# Designing a minibinder against the immunity protein CdiI

The target is the ribonuclease toxin immunity protein CdiI from an unclassified Massilia.

Target sequence: MRKLSTIFKKFIGQNAVTQTKKVFESLNCHTDDEYQAKEFLNSMYSQGRFVRAIEGIVNREDIIVNDEYCLFPEPDLNEPIAHFEGVKFVAFDSELVISEAACSTIIDQACANYLRLHPEDTGEINAILQKRLF

Starting binder sequence: MSKEYLKIILMVAYKSVKRNIEKGTGEFMEVSKEEKKAIADFIKKVSKASGVNIEKLKKDDPNYEEKFKKFLEKYQEFLKEIK

In silico complex, binder last:
Amino acid sequence: MRKLSTIFKKFIGQNAVTQTKKVFESLNCHTDDEYQAKEFLNSMYSQGRFVRAIEGIVNREDIIVNDEYCLFPEPDLNEPIAHFEGVKFVAFDSELVISEAACSTIIDQACANYLRLHPEDTGEINAILQKRLF
Amino acid sequence: MSKEYLKIILMVAYKSVKRNIEKGTGEFMEVSKEEKKAIADFIKKVSKASGVNIEKLKKDDPNYEEKFKKFLEKYQEFLKEIK
């Protein structure tokens, strides 16, 4: 009886949970002030869009993918939504604005973690980061 | 689609138009077919009102800067009218 219960737990655990790799493991939305920026990059990674997203961000290009946004200010556009200082990350009804310096640090962390998972992309990531505007 | 979200995607499209003039690259936008149509319809409206077909405007046009500025000014006008 105990042996059968152990087998069921082992089987269910192996088949019921698909482990998905992330560039930021173990994020805590209650303690990480930059949670939404890191979760945005996890989302881009899970969708196979990480490298394109990094390239966009370091060039101050806006990103919209499946109702998730990374936005840069546009001072010459006379609209309140375009006026902020830093980088804005939006998901659903929540948003976070962080400094470009904080964003650049997150990008370094995300890229280091990405290259541990995908060392074959080192040349491409380094080329992107070498052209970084901030 | 909410009016707030519509303004966001049109703001990103505005920036994409500007960057294509400067870099020849665009913003990274993966949006629904309905959202793409809303952007295209808005750009057509701005093109008609400004008299500038932005999709055919080339950097070798002798009036490039004037036409581009005219398009962007009308774009902002219409964007403000979305309530």

Every structure and every effect on binding described here comes from computation rather than measurement.

## Around the target's N59 to I64 stretch

Trial 1 makes the substitution R19->K in the binder's first helix, and predicted affinity is essentially unchanged. R19 packs against target E61, forms a salt bridge with it and hydrogen bonds to the backbone of target N59. Lysine trades these contacts for a hydrogen bond to the backbone of target R60, so the salt bridge appears dispensable. The starting design remains the parent sequence, which is replaced only when a trial improves on it.

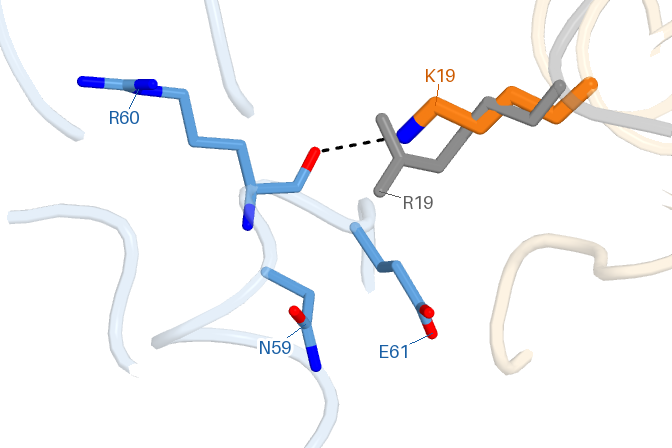
R19->K beside target N59, R60 and E61, with the old side chain in gray, the new one in orange and target residues in blue. Each close-up shows one of several predicted models, with close polar atoms joined by dashes; the text follows the consensus of the predictions, so the two can differ.

Trial 2 combines R19->N with F28->E, in the binder's strand, and gives a poorer predicted binder. N19 makes no lasting contact. F28 lies against target R49, R52, I63 and V65 and pairs its backbone with target D62 and I64, whereas E28 only grazes the surface. A charged group probably suits this partly hydrophobic patch badly, although either substitution could be responsible.

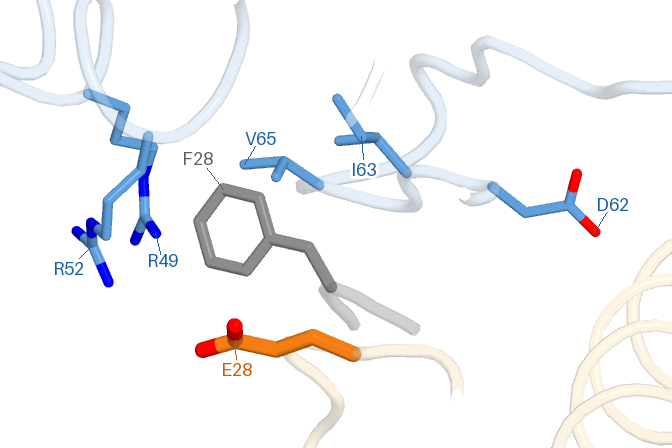
F28->E with target R49, R52, D62, I63 and V65.

In trial 3, V12->I in helix 1 leaves predicted affinity about level. Both side chains rest on target D62 and I64, and the larger isoleucine also reaches target L71. Meanwhile binder I9 and Y14 each lose some packing, which may offset the gain.

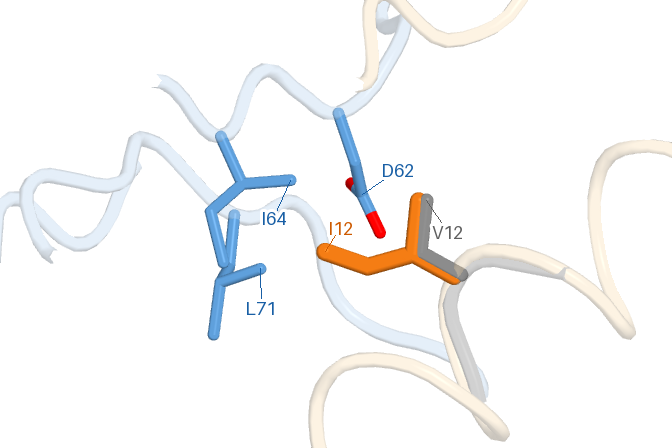
V12->I near target D62, I64 and L71, with the old binder laid onto the new pose.

With G26->A, in the binder loop before the strand, trial 4 is expected to bind much like the parent sequence. Glycine only brushes target R52 and E61, and alanine has no persistent contact, so the added methyl group finds nothing to engage.

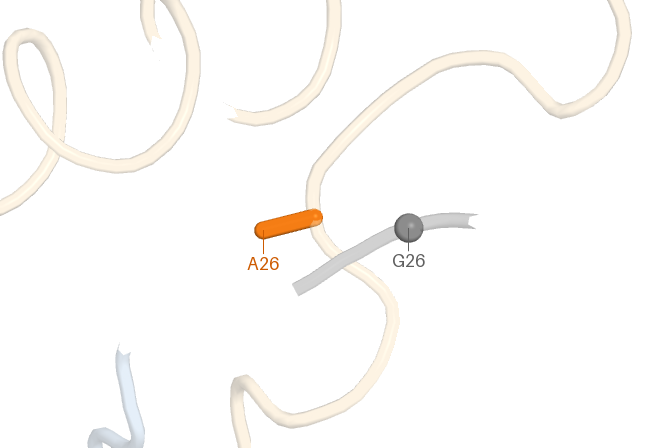
G26->A, with no target residue close enough to be drawn.

## The binder's strand and the margins of the site

Trial 5 introduces Y5->R near the beginning of helix 1, and predicted affinity increases. Tyrosine simply packs against target Y69. Arginine forms a salt bridge with target D67 and hydrogen bonds to target Y69 and the backbone of N66. Its long, positively charged side chain carries several hydrogen bond donors, which likely suits this acidic, polar edge. Although binder I9 loses its packing on target I64, this design becomes the parent sequence.

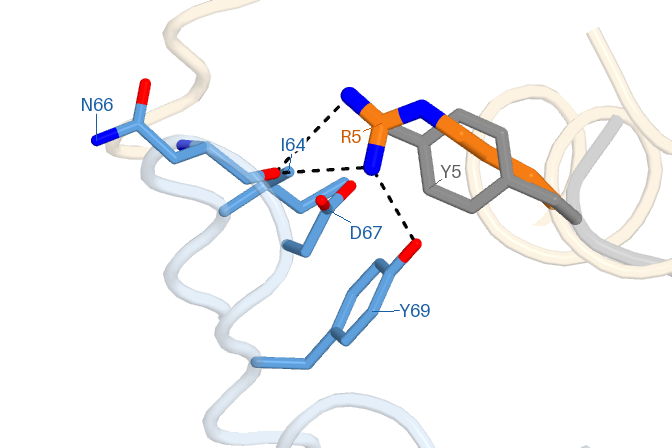
Y5->R with target I64, N66, D67 and Y69.

F28->Y, in trial 6, yields neither a better nor a poorer predicted binder. The ring still covers target R52, I63 and V65, and the backbone pairing holds. Packing against target R49 gives way to a hydrogen bond, apparently an even exchange, and the parent sequence keeps F28.

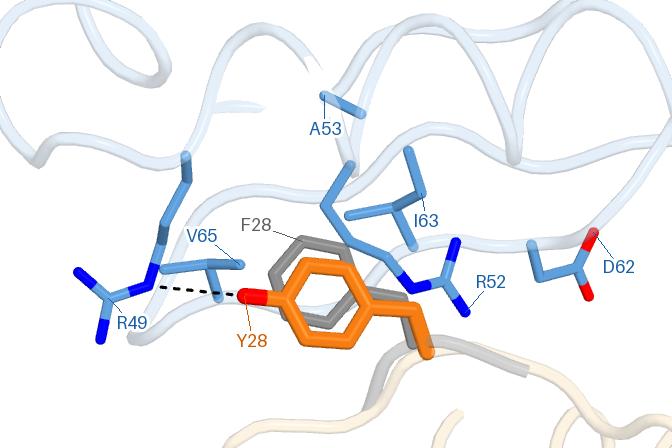
F28->Y among target R49, R52, I63 and V65.

Trial 7 places N53->D in a binder loop, with no appreciable change in predicted affinity. Neither residue makes sustained contact with the target, so the new negative charge has no direct partner there.

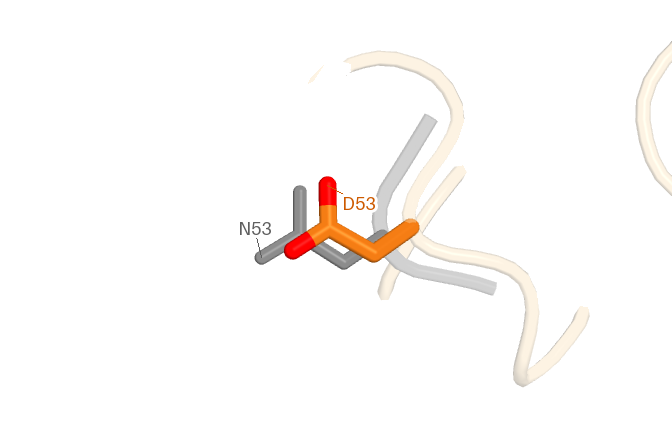
N53->D, with no target residue near enough to show.

Predicted affinity also holds steady in trial 8, which makes L79->I in helix 3. Both isomers pack against target L77 and E79, suggesting that this contact is indifferent to where the side chain branches.

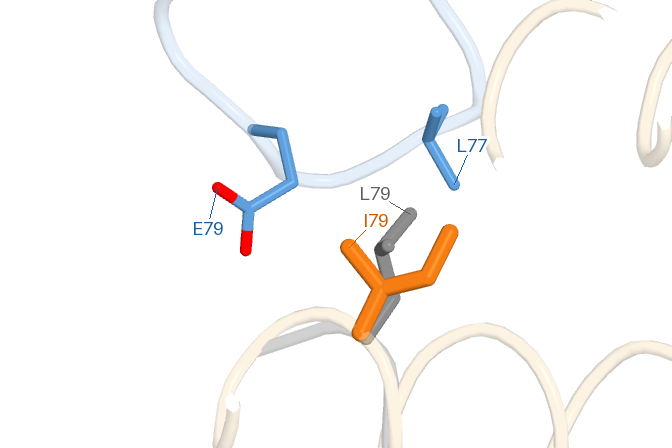
L79->I against target L77 and E79.

The F28->L design of trial 9 is expected to be about as strong a binder as the parent sequence. Leucine gives up the packing on target R49 and the backbone bond to D62, but still covers target R52, I63 and V65, while binder G26 gains a backbone hydrogen bond to target R52. Hydrophobic bulk seems sufficient here, even without a ring.

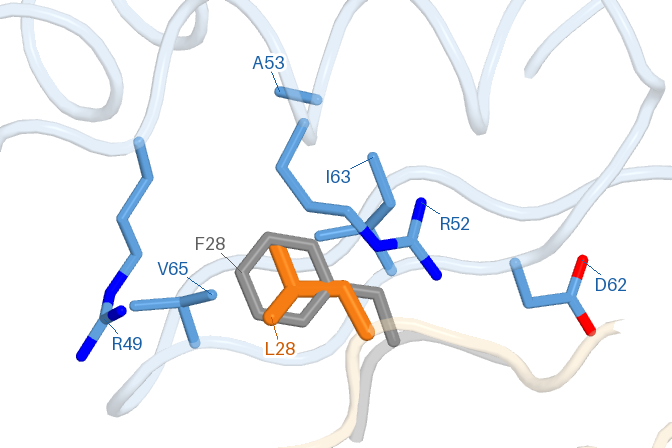
F28->L among target R49, R52, D62, I63 and V65.

## The face of helix 1 and an outlying loop

Trial 10 makes I9->L in helix 1 and produces a better predicted binder. In the parent sequence I9 scarcely reaches target I64, whereas leucine packs against it. Leucine branches farther from the backbone and is generally more comfortable in a helix, which may help it settle there. Farther away, binder Y14 and L72 gain packing on target D76, and binder Q76 gains a hydrogen bond to target N78. L9 joins R5 in the parent sequence.

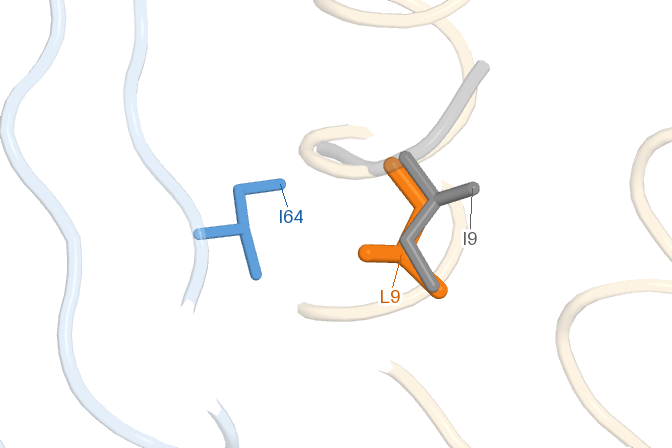
I9->L against target I64.

Trial 11 repeats N53->D on this new parent sequence, and predicted affinity decreases. Position 53 still has no stable contact, but the distant contacts with target D76 and N78 gained in trial 10 disappear. Nothing local explains this, and the contrast with trial 7 shows that a substitution's outcome can depend on its background.

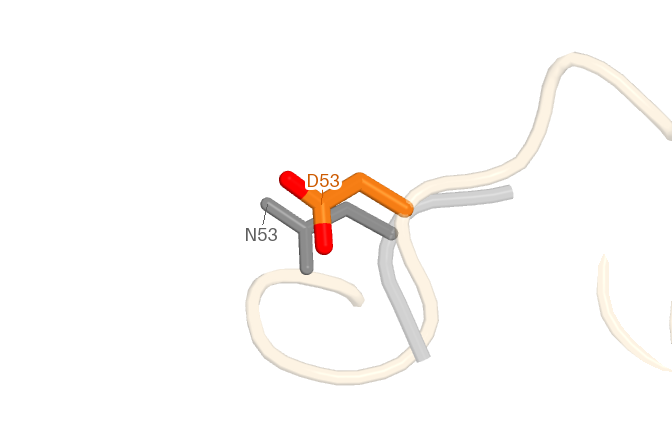
N53->D, again with no target residue within drawing range.

Trial 12 pairs K7->F with I8->L, both in helix 1, and the design is expected to be a weaker binder. Phenylalanine packs against target E79 but cannot replace lysine's salt bridge to it. I8 contacts target Y69 and L71, while L8 keeps only Y69, and binder M11 also loses target L71. Lost charge pairing and looser packing are both plausible causes, and this trial cannot separate them.

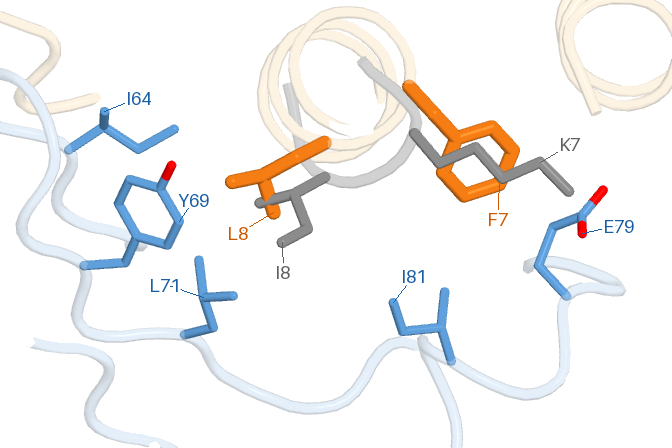
K7->F and I8->L with target Y69, L71, E79 and I81.

In trial 13, I8->E brings a large decrease in predicted affinity. Glutamate packs against target Y69 and hydrogen bonds to it, but both position 8 and binder M11 lose their hold on target L71. The likely problem is a carboxylate in a hydrophobic patch, where a hydrogen bond poorly repays the cost of shedding water.

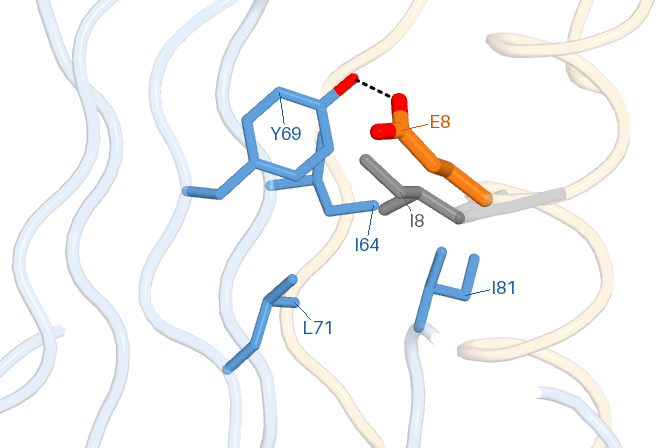
I8->E beside target I64, Y69, L71 and I81.

Trial 14 joins L9->Y in helix 1 to L72->V in helix 3, making a poorer predicted binder. Tyrosine keeps the packing on target I64, adds Y69 and hydrogen bonds to the backbone of target N66. However, binder R5 loses its hydrogen bonds to those same N66 and Y69 residues, so the ring may be competing with it. The shorter V72 also loses contact with target D76, and either change could account for the result.

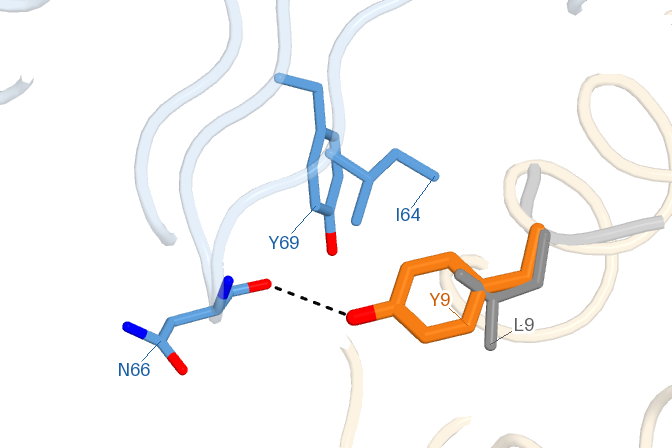
L9->Y with target I64, N66 and Y69.

Predicted affinity decreases with K15->M in trial 15. From helix 1, K15 packs on target D62 and E74, forms a salt bridge with D62 and hydrogen bonds to the backbone of target F72. Methionine is similar in length but retains only the packing on D62. The charged amino group therefore seems to be what this acidic site rewards. None of trials 11 to 15 alters the parent sequence.

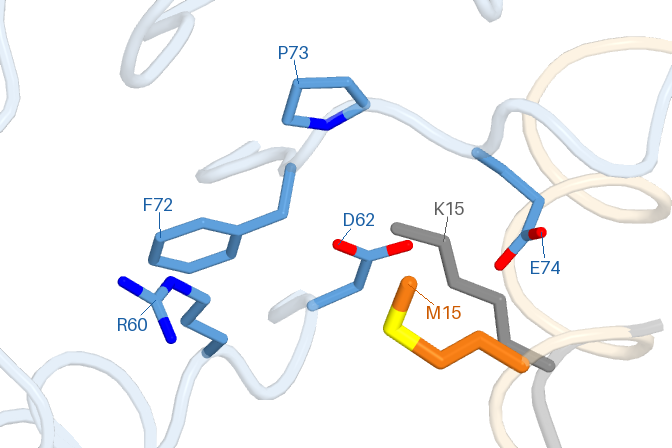
K15->M near target D62, F72 and E74.

## The paired strands and the surrounding helices

Trial 16 combines F28->Y with A38->V in helix 2, and the design is expected to be a stronger binder. Y28 hydrogen bonds to target R49, keeps the packing on R52, I63 and V65, and adds backbone bonds to target E61 and D62. Nearby, binder E30 gains packing on target R49 and V65. Position 38 has no steady contact before or after, so any effect of valine is presumably indirect. Because F28->Y alone was neutral on an earlier parent sequence, neither substitution can take sole credit. Both are carried forward.

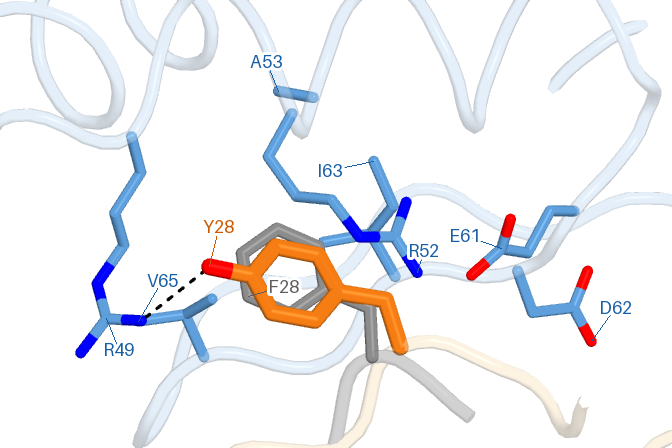
F28->Y with target R49, R52, E61, D62, I63 and V65.

In trial 17, E30->L in the strand accompanies Q76->E in helix 3, and predicted affinity decreases. L30 preserves the backbone pairing with target I64 and N66 and the packing on V65, but loses the salt bridge and packing with target R49. Binder E76 keeps much of glutamine's contact, yet loses hydrogen bonds to target N78 and the backbone of target D76. Glutamate lacks glutamine's side-chain donor and brings negative charge to an acidic loop, so both substitutions may contribute. Neither is kept.

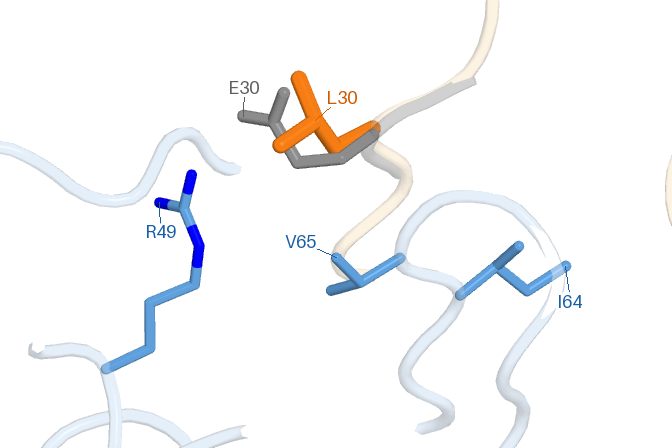
E30->L near target R49, I64 and V65, with the old binder laid onto the new pose.

E30->D, in trial 18, makes little difference to predicted affinity and is not adopted. The shorter aspartate no longer packs on target R49 and V65 and touches target K10 instead, but the R49 salt bridge and backbone pairing survive. Together with trial 17, this suggests that charge matters more than length here.

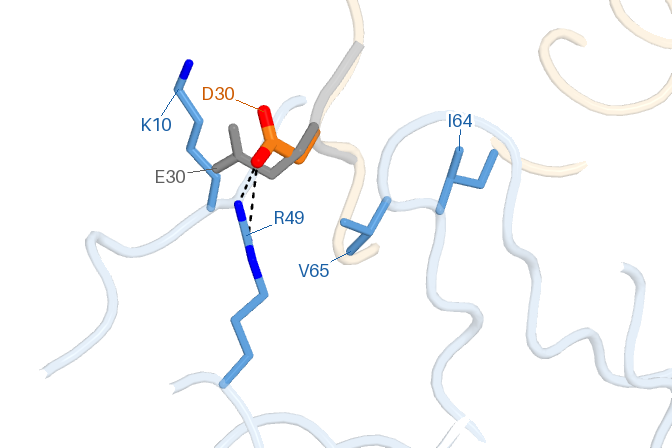
E30->D near target K10, R49, I64 and V65, with the old binder laid onto the new pose.

Trial 19 tests I8->L alone, and the result is a comparable predicted binder, so I8 stays. Leucine keeps target Y69 and L71 while exchanging contact with target I81 for I64. This tolerance points toward K7->F as the costly substitution in trial 12, though the parent sequences differ.

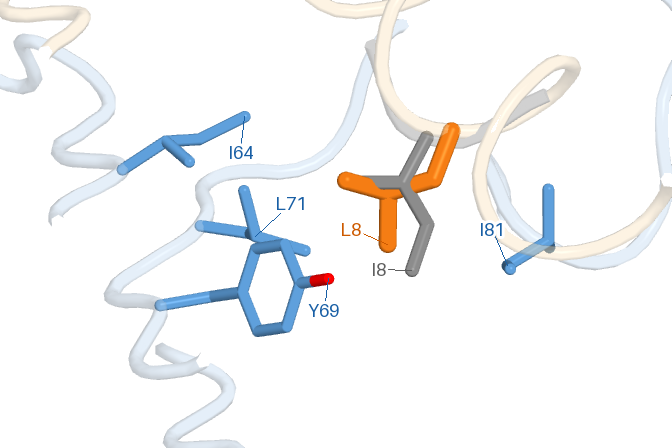
I8->L among target I64, Y69, L71 and I81.

## What the target asks of a binder

The best design comes from trial 16 and carries Y5->R, I9->L, F28->Y and A38->V. It is a far better predicted binder than the starting design, and its interface is modelled with confidence.

Final binder sequence: MSKERLKILLMVAYKSVKRNIEKGTGEYMEVSKEEKKVIADFIKKVSKASGVNIEKLKKDDPNYEEKFKKFLEKYQEFLKEIK

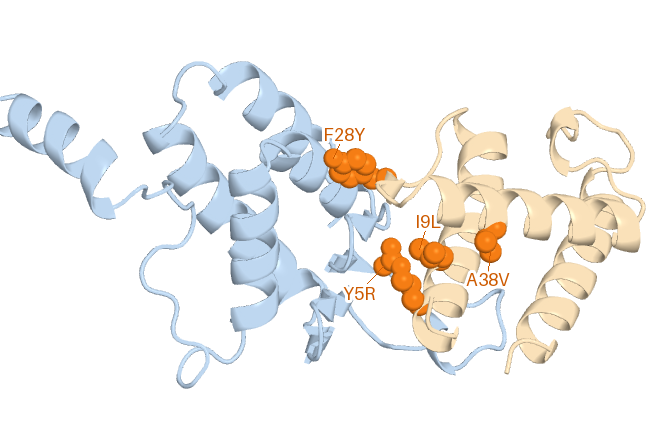
The whole final complex, with the target in pale blue, the binder in pale orange and side chains that differ from the start as orange spheres.

The predictions favor a helix with aliphatic side chains at binder positions 8, 9 and 12, covering target I64, Y69 and L71. M11 extends this surface to target L77, I81 and A82, though it is never varied. Around it they favor positive charges facing acidic target residues: R5 for D67, K15 for D62 and probably K7 for E79. Position 19 accepts arginine or lysine.

They also favor a strand paired with the target backbone from D62 to N66, with an aromatic residue or leucine at binder position 28 over target I63 and V65, and an acidic residue at position 30 facing target R49. In the best design, binder Y14, K18, L72, Q76 and L79 engage the target's loop from E74 to E79, although their individual contributions are less certain.

The predictions argue most strongly against a negative charge at position 8, and plainly against removing the charge at 15. With less certainty, because each comes paired with another substitution, they disfavor asparagine at 19, glutamate at 28 or 76, phenylalanine at 7, leucine at 30, tyrosine at 9 and valine at 72. Even away from the interface, aspartate at 53 can lower predicted affinity.